A minibinder against PTS sugar transporter subunit IIB

The target is PTS sugar transporter subunit IIB from Erysipelotrichaceae.

Target sequence: MICDIRIDDRLIHGQVCGFWIPHHNLQRIVIVDDEIIHDAQRKTALKFGCPDKCKLSIFSTDSAADKFNRKIDEGIRVMILCQSSIPLLKLYEKGYHFKEITVGNMASKPDSTRIRKTLFVSKEEKEAFIKLSEYGVKIISQMVPSEPREDIIDEIRKG

Starting binder sequence: MKRKLTPKELERETGDPLQMIILKMIVAHQMLAENPKVDPKIRRESREMIKILEKLDKAVNIF

Modelled complex:
């Protein structure tokens, strides 16, 4: 089952994954990214940084759309993890439809606007969030499981 | 008595460790290919090995 579809630009970060892995009892994290798939050093580091009890897969948006539509997550607890809204929009438009994403950390970058203390959104990322919302996807801000879930699309539109 | 794994479960159990081995081999060959102190013939052979290993990485990149 897909327990969450989450944005955190740090990806495999000990504090974030340490809270979310036990919260959902995750057996696998799937990173969806069209650039990381070409970087053996980065893939090795990400797999090494993942806790032993949780496995890590890294797919392109094409591969992820195909595999999740074939229900590869059946019988195991999975989180989909991306660095931004951009690969999630691609995943959606390639035919893997989801109803909600959670947003954690998105660091400051060129041409970005601050939406929350640790949430900065570039022009392209903003456009991707808006398109996802137009498809009916809920955009929920939540840094850790104990914090309130907040729909932030209106803040993103105004930012 | 441990039950027999389904084909899907078996692919998951073998794919993850195999992929890590393949990725480490790619990184090792990248280091050889980029090191000017390494014999030029070995550097060329490492670049060819990377191409093969990248195909294997894709083949074992299963869930």
């Amino acid at each position: 089952m897909i327990c969450d579809i989450r944005i955190d630009d740090r990806l495999i970060h000990g504090q974030v994954c340490g809270f979310w892995i036990p919260h959902h009892n995750l057996q696998r994290i799937v990173i969806v990214d069209d650039e990381i798939i070409h970087d053996a050093q980065r893939k090795t580091a990400l797999k090494f940084g993942c806790p032993d009890k949780c496995k890590l897969s890294i797919f392109s948006t094409d591969s992820a759309a195909d595999k999740f539509n074939r229900k590869i997550d059946e019988g195991i607890r999975v989180m989909i993890l991306c660095q931004s809204s951009i690969p999630l929009l691609k995943l959606y438009e390639k035919g893997y439809h989801f109803k909600e994403i959670t947003v954690g950390n998105m660091a400051s970058k060129p041409d970005s606007t601050r939406i929350r203390k640790t949430l900065f959104v570039s022009k392209e990322e903003k456009e991707a969030f808006i398109k996802l919302s137009e498809y009916g996807v809920k955009i929920i801000s939540q840094m850790v499981p104990s914090e309130p879930r907040e729909d932030i699309i209106d803040e993103i539109r105004k930012g | 008595m441990k039950r027999k794994l389904t084909p899907k479960e078996l692919e998951r159990e073998t794919g993850d460790p195999l992929q890590m081995i393949i990725l480490k081999m790619i990184v090792a060959h990248q280091m050889l290919a980029e090191n000017p102190k390494v014999d030029p013939k070995i550097r060329r052979e490492s670049r060819e090995m990377i191409k093969i290993l990248e195909k294997l990485d894709k083949a074992v990149n299963i869930f």

Nothing here is measured by experiment; all structures and binding effects are computational predictions.

The first trial changes the binder by D16Q, and predicted affinity falls sharply. D16, in the binder's first helix, forms a salt bridge with target R28 and rests against target K55. Glutamine is polar but uncharged, so it cannot keep that ion pair. The variant has no reliable modelled pose, which leaves the missing charge a plausible but unconfirmed cause. The starting sequence remains the working design.

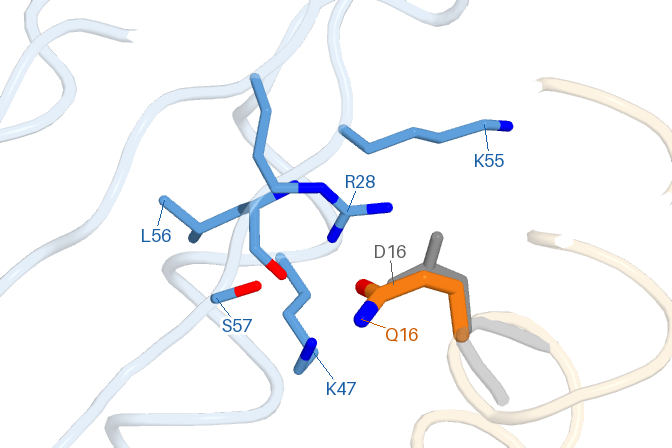
D16Q is laid onto the earlier design's pose, with the old side chain gray, the new one orange, and target residues, including R28 and K55, blue. These views use one predicted model apiece and draw its polar contacts as dashes; only those that persist from model to model count as bonds in the text.

The next variant, Q19A with I26Y, is predicted to perform far worse than the working design. In the first helix, Q19 hydrogen-bonds to target K47, and I26 lies against target A40. Alanine cannot make that bond, and tyrosine may be too bulky for its site. The variant cannot be placed with confidence, so neither change can be singled out, and both are dropped.

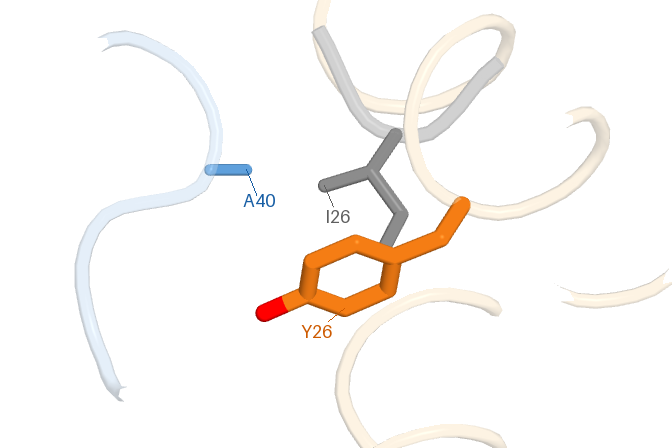
I26Y is laid onto the earlier design's pose beside target A40.

A binder carrying I62T is expected to bind about as tightly as the working design. Position 62, in the binder's terminal loop, only grazes target F59 and K67 with either side chain, which may explain why a smaller, more polar residue is tolerated. Binder F63 gains a contact with target D73, to no evident benefit. The change is not kept.

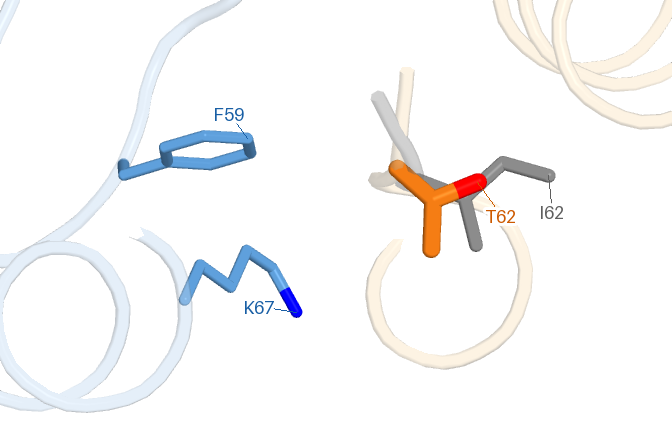
I62T is shown with target F59 and K67.

Consider K8L with V27Q: predicted affinity is greatly lowered. Both sit in the first helix, where K8 only brushes target K71, I72 and E74, while V27 fits against target A40 and Q41. A longer, polar glutamine could disturb that fit, but no dependable pose emerges, and K8L may share the responsibility. Both are set aside.

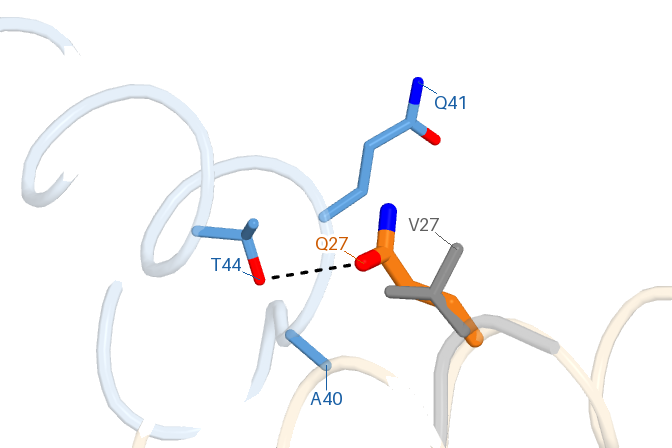
V27Q is shown with target A40, Q41 and T44.

The pair Q19E and D57E gives a predicted gain in affinity. At binder position 19, the hydrogen bond to target K47 becomes a salt bridge, and the side chain still lies along the lysine. In the second helix, E57 keeps the salt bridge that D57 makes with target K43, using a side chain one carbon longer. The new ion pair is an appealing explanation, although this trial does not separate the changes. Both enter the working design.

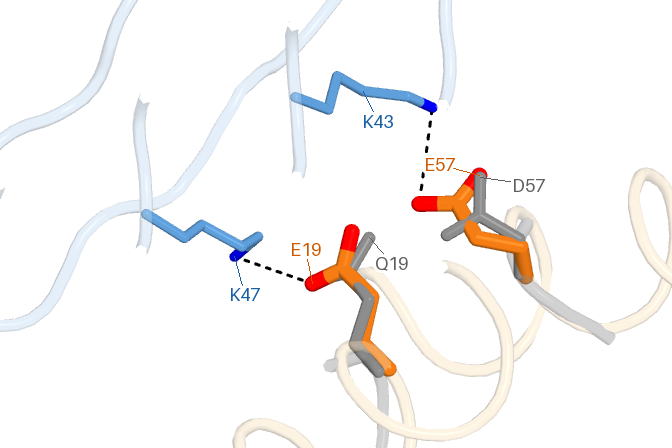
Q19E and D57E are shown with target K43 and K47.

In the G15A variant, the modelled interaction is strengthened. Neither glycine nor alanine at this first-helix position holds a lasting contact with the target, so the contacts do not explain the gain. Alanine restricts the backbone and favors helix more than glycine does, and it might steady the neighboring binder residue D16. G15A is carried forward.

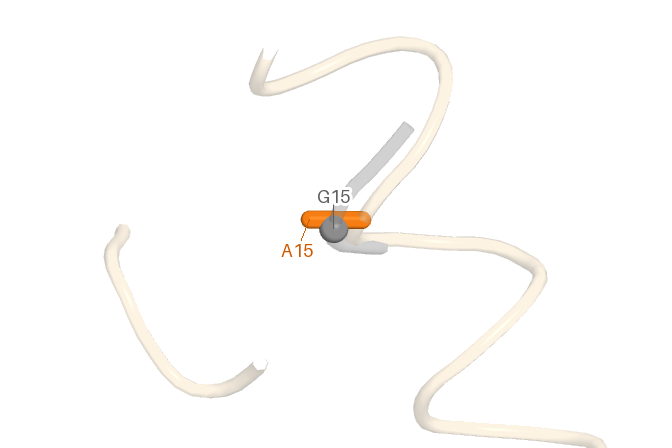
G15A is shown, with no target residue close enough to draw.

With L23T and F63Y, predicted affinity drops steeply. L23, in the first helix, lies against target A40, K43 and K47. F63, the binder's last residue, nestles in a largely hydrophobic patch formed by target R28, V30, F59, F68, I72, I76 and V78. Each change brings a hydroxyl to a site of nonpolar packing, which may be costly, but the variant yields no trustworthy pose to check this against. Neither is kept.

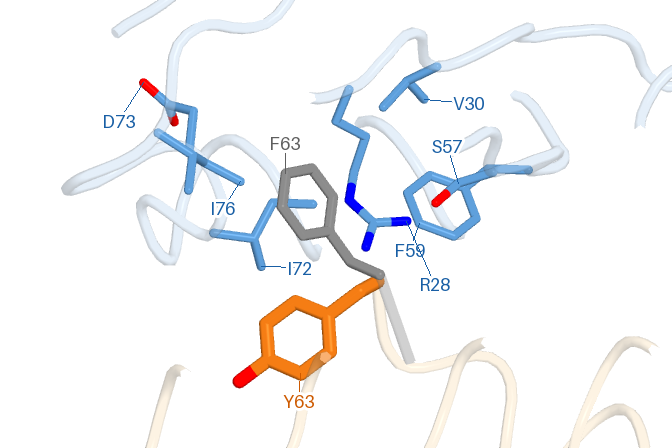
F63Y is shown among target residues including R28, V30, F59, I72 and I76.

Against the target, the variant with R12F and I62T is predicted to fare much worse than the working design. R12, in the first helix, hydrogen-bonds to the backbone of target I72 and leans on target I76. A phenylalanine side chain cannot donate that bond. The variant's placement is uncertain, but I62T alone makes little difference in the starting design, so suspicion falls mainly on R12F. The pair is discarded.

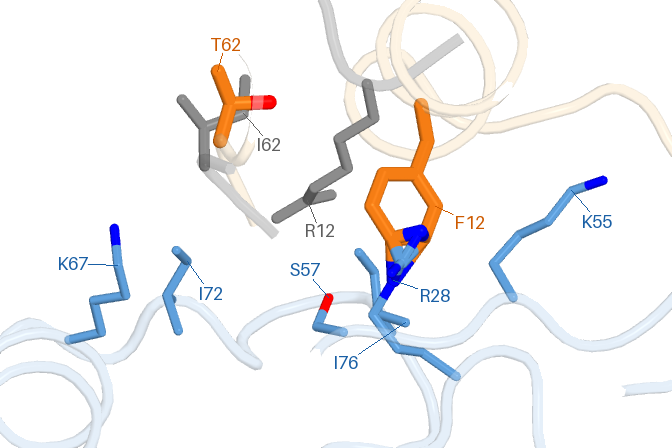
R12F and I62T are shown with target residues including R28, K67, I72 and I76.

A binder with M20D and F63Y is expected to bind far more loosely. M20, in the first helix, fits against target T44, K47 and F48; aspartate exchanges that packing for a salt bridge with K47. Binder Y63 still touches target R28, V30, I72 and I76 but loses F59, F68 and V78. The added ion pair apparently cannot offset the combined losses, and the working design stays as it is.

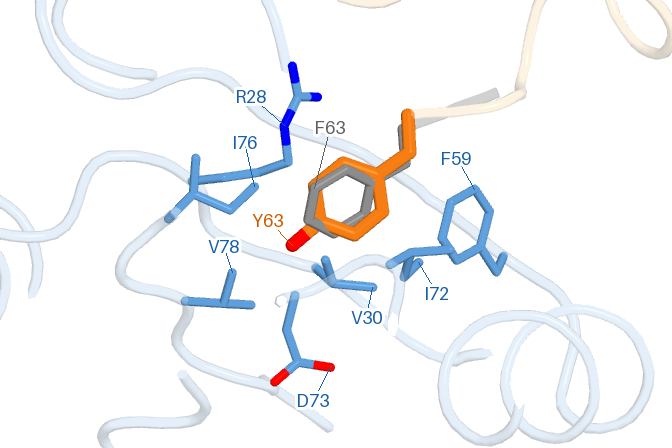
F63Y is shown with target residues including R28, V30, F59, I72, I76 and V78.

Now consider F63Y alone: relative to the working design, predicted affinity is much lower. The tyrosine retains contact with target R28, V30, F59, I72 and I76, but no longer with F68 or V78. The only chemical difference is a hydroxyl, which probably keeps the ring from settling as well among these nonpolar side chains. This change suffices for a large loss, though that does not show L23T or M20D to be harmless. F63 stays.

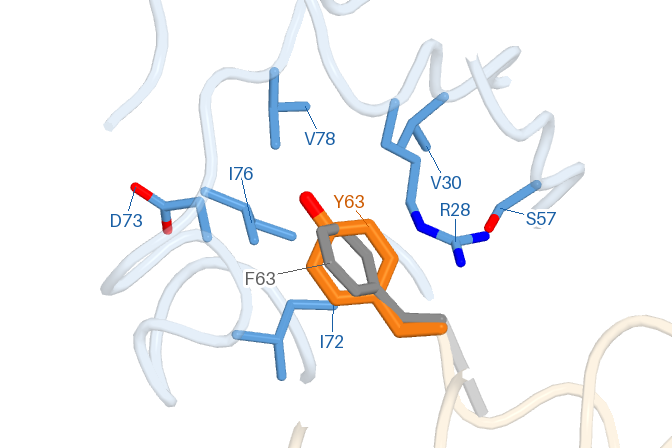
F63Y is shown near target residues including R28, V30, I72, I76 and V78.

Combining L23V with N61S brings a large predicted loss. The shorter valine touches target A40 and T44 but no longer reaches K43 or K47. In the binder's terminal loop, N61 hydrogen-bonds to the backbone of target I58 and rests on target F59; serine replaces these contacts with a backbone hydrogen bond to target K67. Binder M20 also loses touch with target T44. Either shortened side chain could be responsible, and neither is retained.

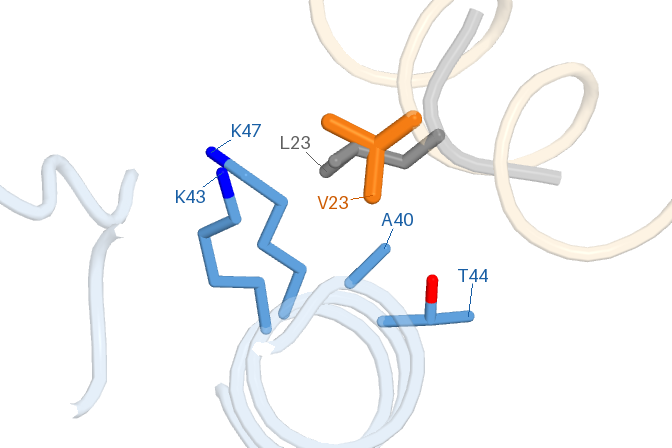
L23V is shown with target A40, K43, T44 and K47.

In the P17E variant, the computed interaction is stronger. This first-helix position has no persistent target contact before or after, so the contacts offer no explanation. Removing proline may ease the local backbone, or the negative charge may suit a target surface rich in basic residues. P17E joins the working design.

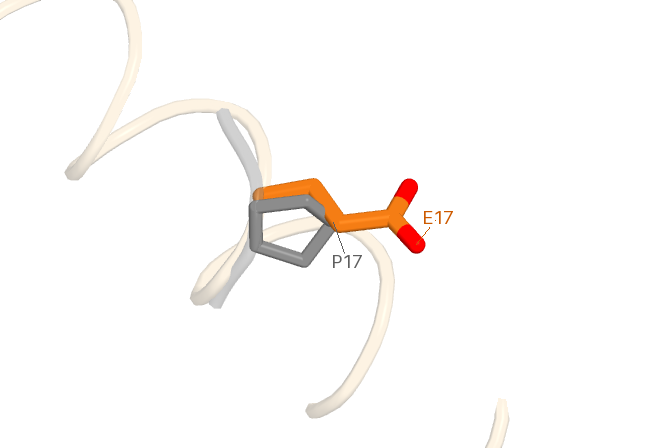
P17E is shown, with no target residue near enough to appear.

With R12Q and E57D, predicted affinity falls. Binder Q12 touches target R28, giving up arginine's hydrogen bond to the target I72 backbone and its contact with I76. Binder position 57 keeps its salt bridge to target K43 on returning to aspartate. The contacts point toward R12Q as the cause, although the shorter acid may contribute. Both changes are dropped.

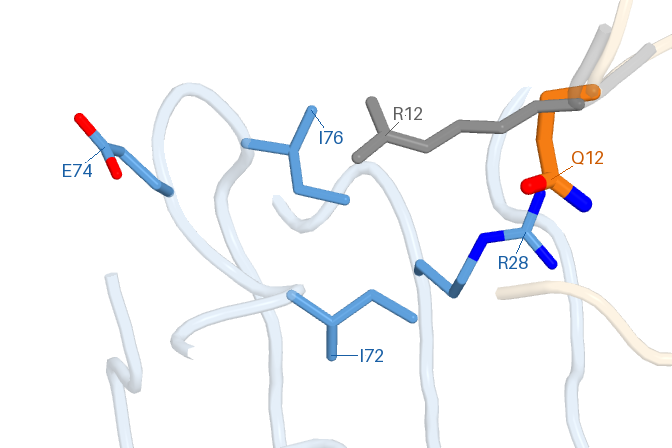
R12Q is shown with target R28, I72, E74 and I76.

F63Y, tried again now that the working design includes P17E, is predicted to perform worse than that design. Phenylalanine here contacts target R28, V30, F59, I72, I76 and V78, whereas the tyrosine residue holds only a backbone hydrogen bond to target S57. That bond seems a poor exchange for broad hydrophobic packing, and F63 is retained.

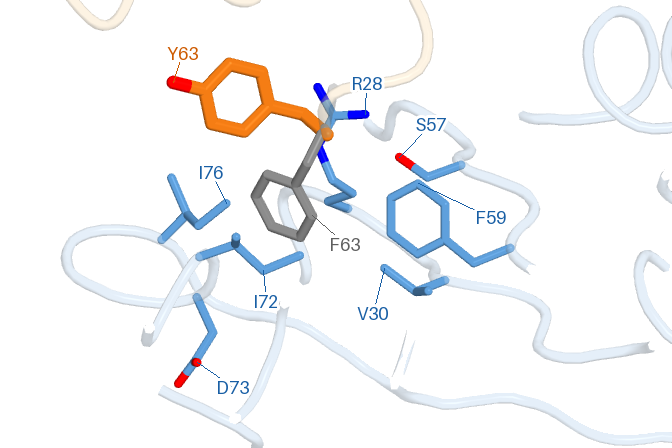
F63Y is shown with target residues including R28, V30, S57, F59, I72 and I76.

The R47E variant is expected to bind on a par with the working design. Binder position 47 lies in the second helix and makes no sustained target contact with either charge. The result suggests that simply making the binder more negative is not enough to help. The change is not adopted.

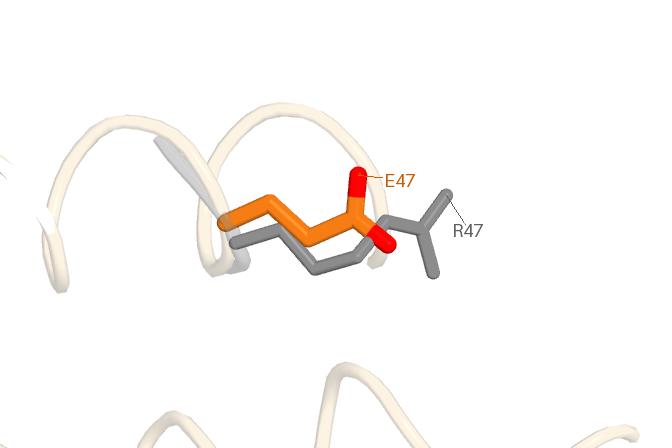
Binder change R47E is shown, with no target residue close enough to draw.

Consider I26V with Q30F, both in the first helix: predicted affinity is lowered. Valine still meets target A40, as isoleucine does, while F30 lacks even the glancing contact that Q30 has with that residue. These small differences do not clearly explain the loss or assign it to either change. Neither is kept.

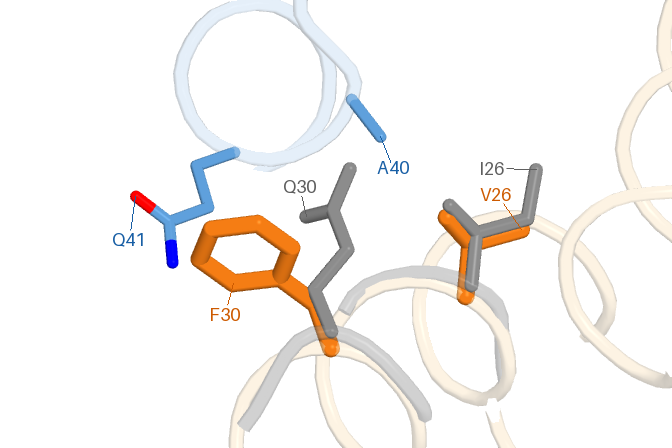
I26V and Q30F are shown with target A40 and Q41.

The best design overall carries G15A, P17E, Q19E and D57E. It is predicted to bind far better than the starting design, and its interface is modelled with confidence.

Final binder sequence: MKRKLTPKELERETADELEMIILKMIVAHQMLAENPKVDPKIRRESREMIKILEKLEKAVNIF

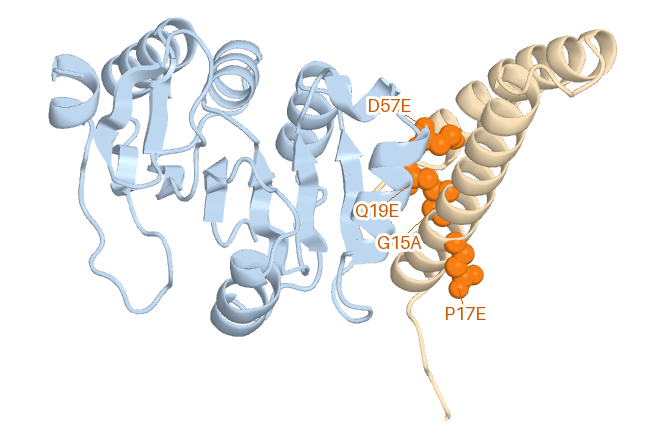
The whole final complex is shown with the target pale blue, the binder pale orange, and side chains that differ from the start as orange spheres.

The predictions favor a binder that meets this target's basic residues with acids: binder D16 with target R28, E19 with target K47, and E57 with target K43. Alongside these, they favor nonpolar side chains at binder M20, L23, I26 and V27, covering the target helix from A40 to F48. Binder R12 and N61 supply hydrogen bonds to the target backbone at I72 and I58, and binder position 63 is better served by phenylalanine than by tyrosine in the hydrophobic patch around target V30, F59, I72, I76 and V78. Away from direct contact, alanine at binder position 15 and glutamate at 17 each improve predicted binding.

The clearest changes to avoid are D16Q and F63Y, each of which lowers predicted affinity on its own. The predictions also argue against replacing binder R12 or N61, and against making the nonpolar helix face smaller or more polar, although that evidence comes only from paired changes. In these trials, a new polar contact accompanies a predicted gain only where the existing packing is preserved.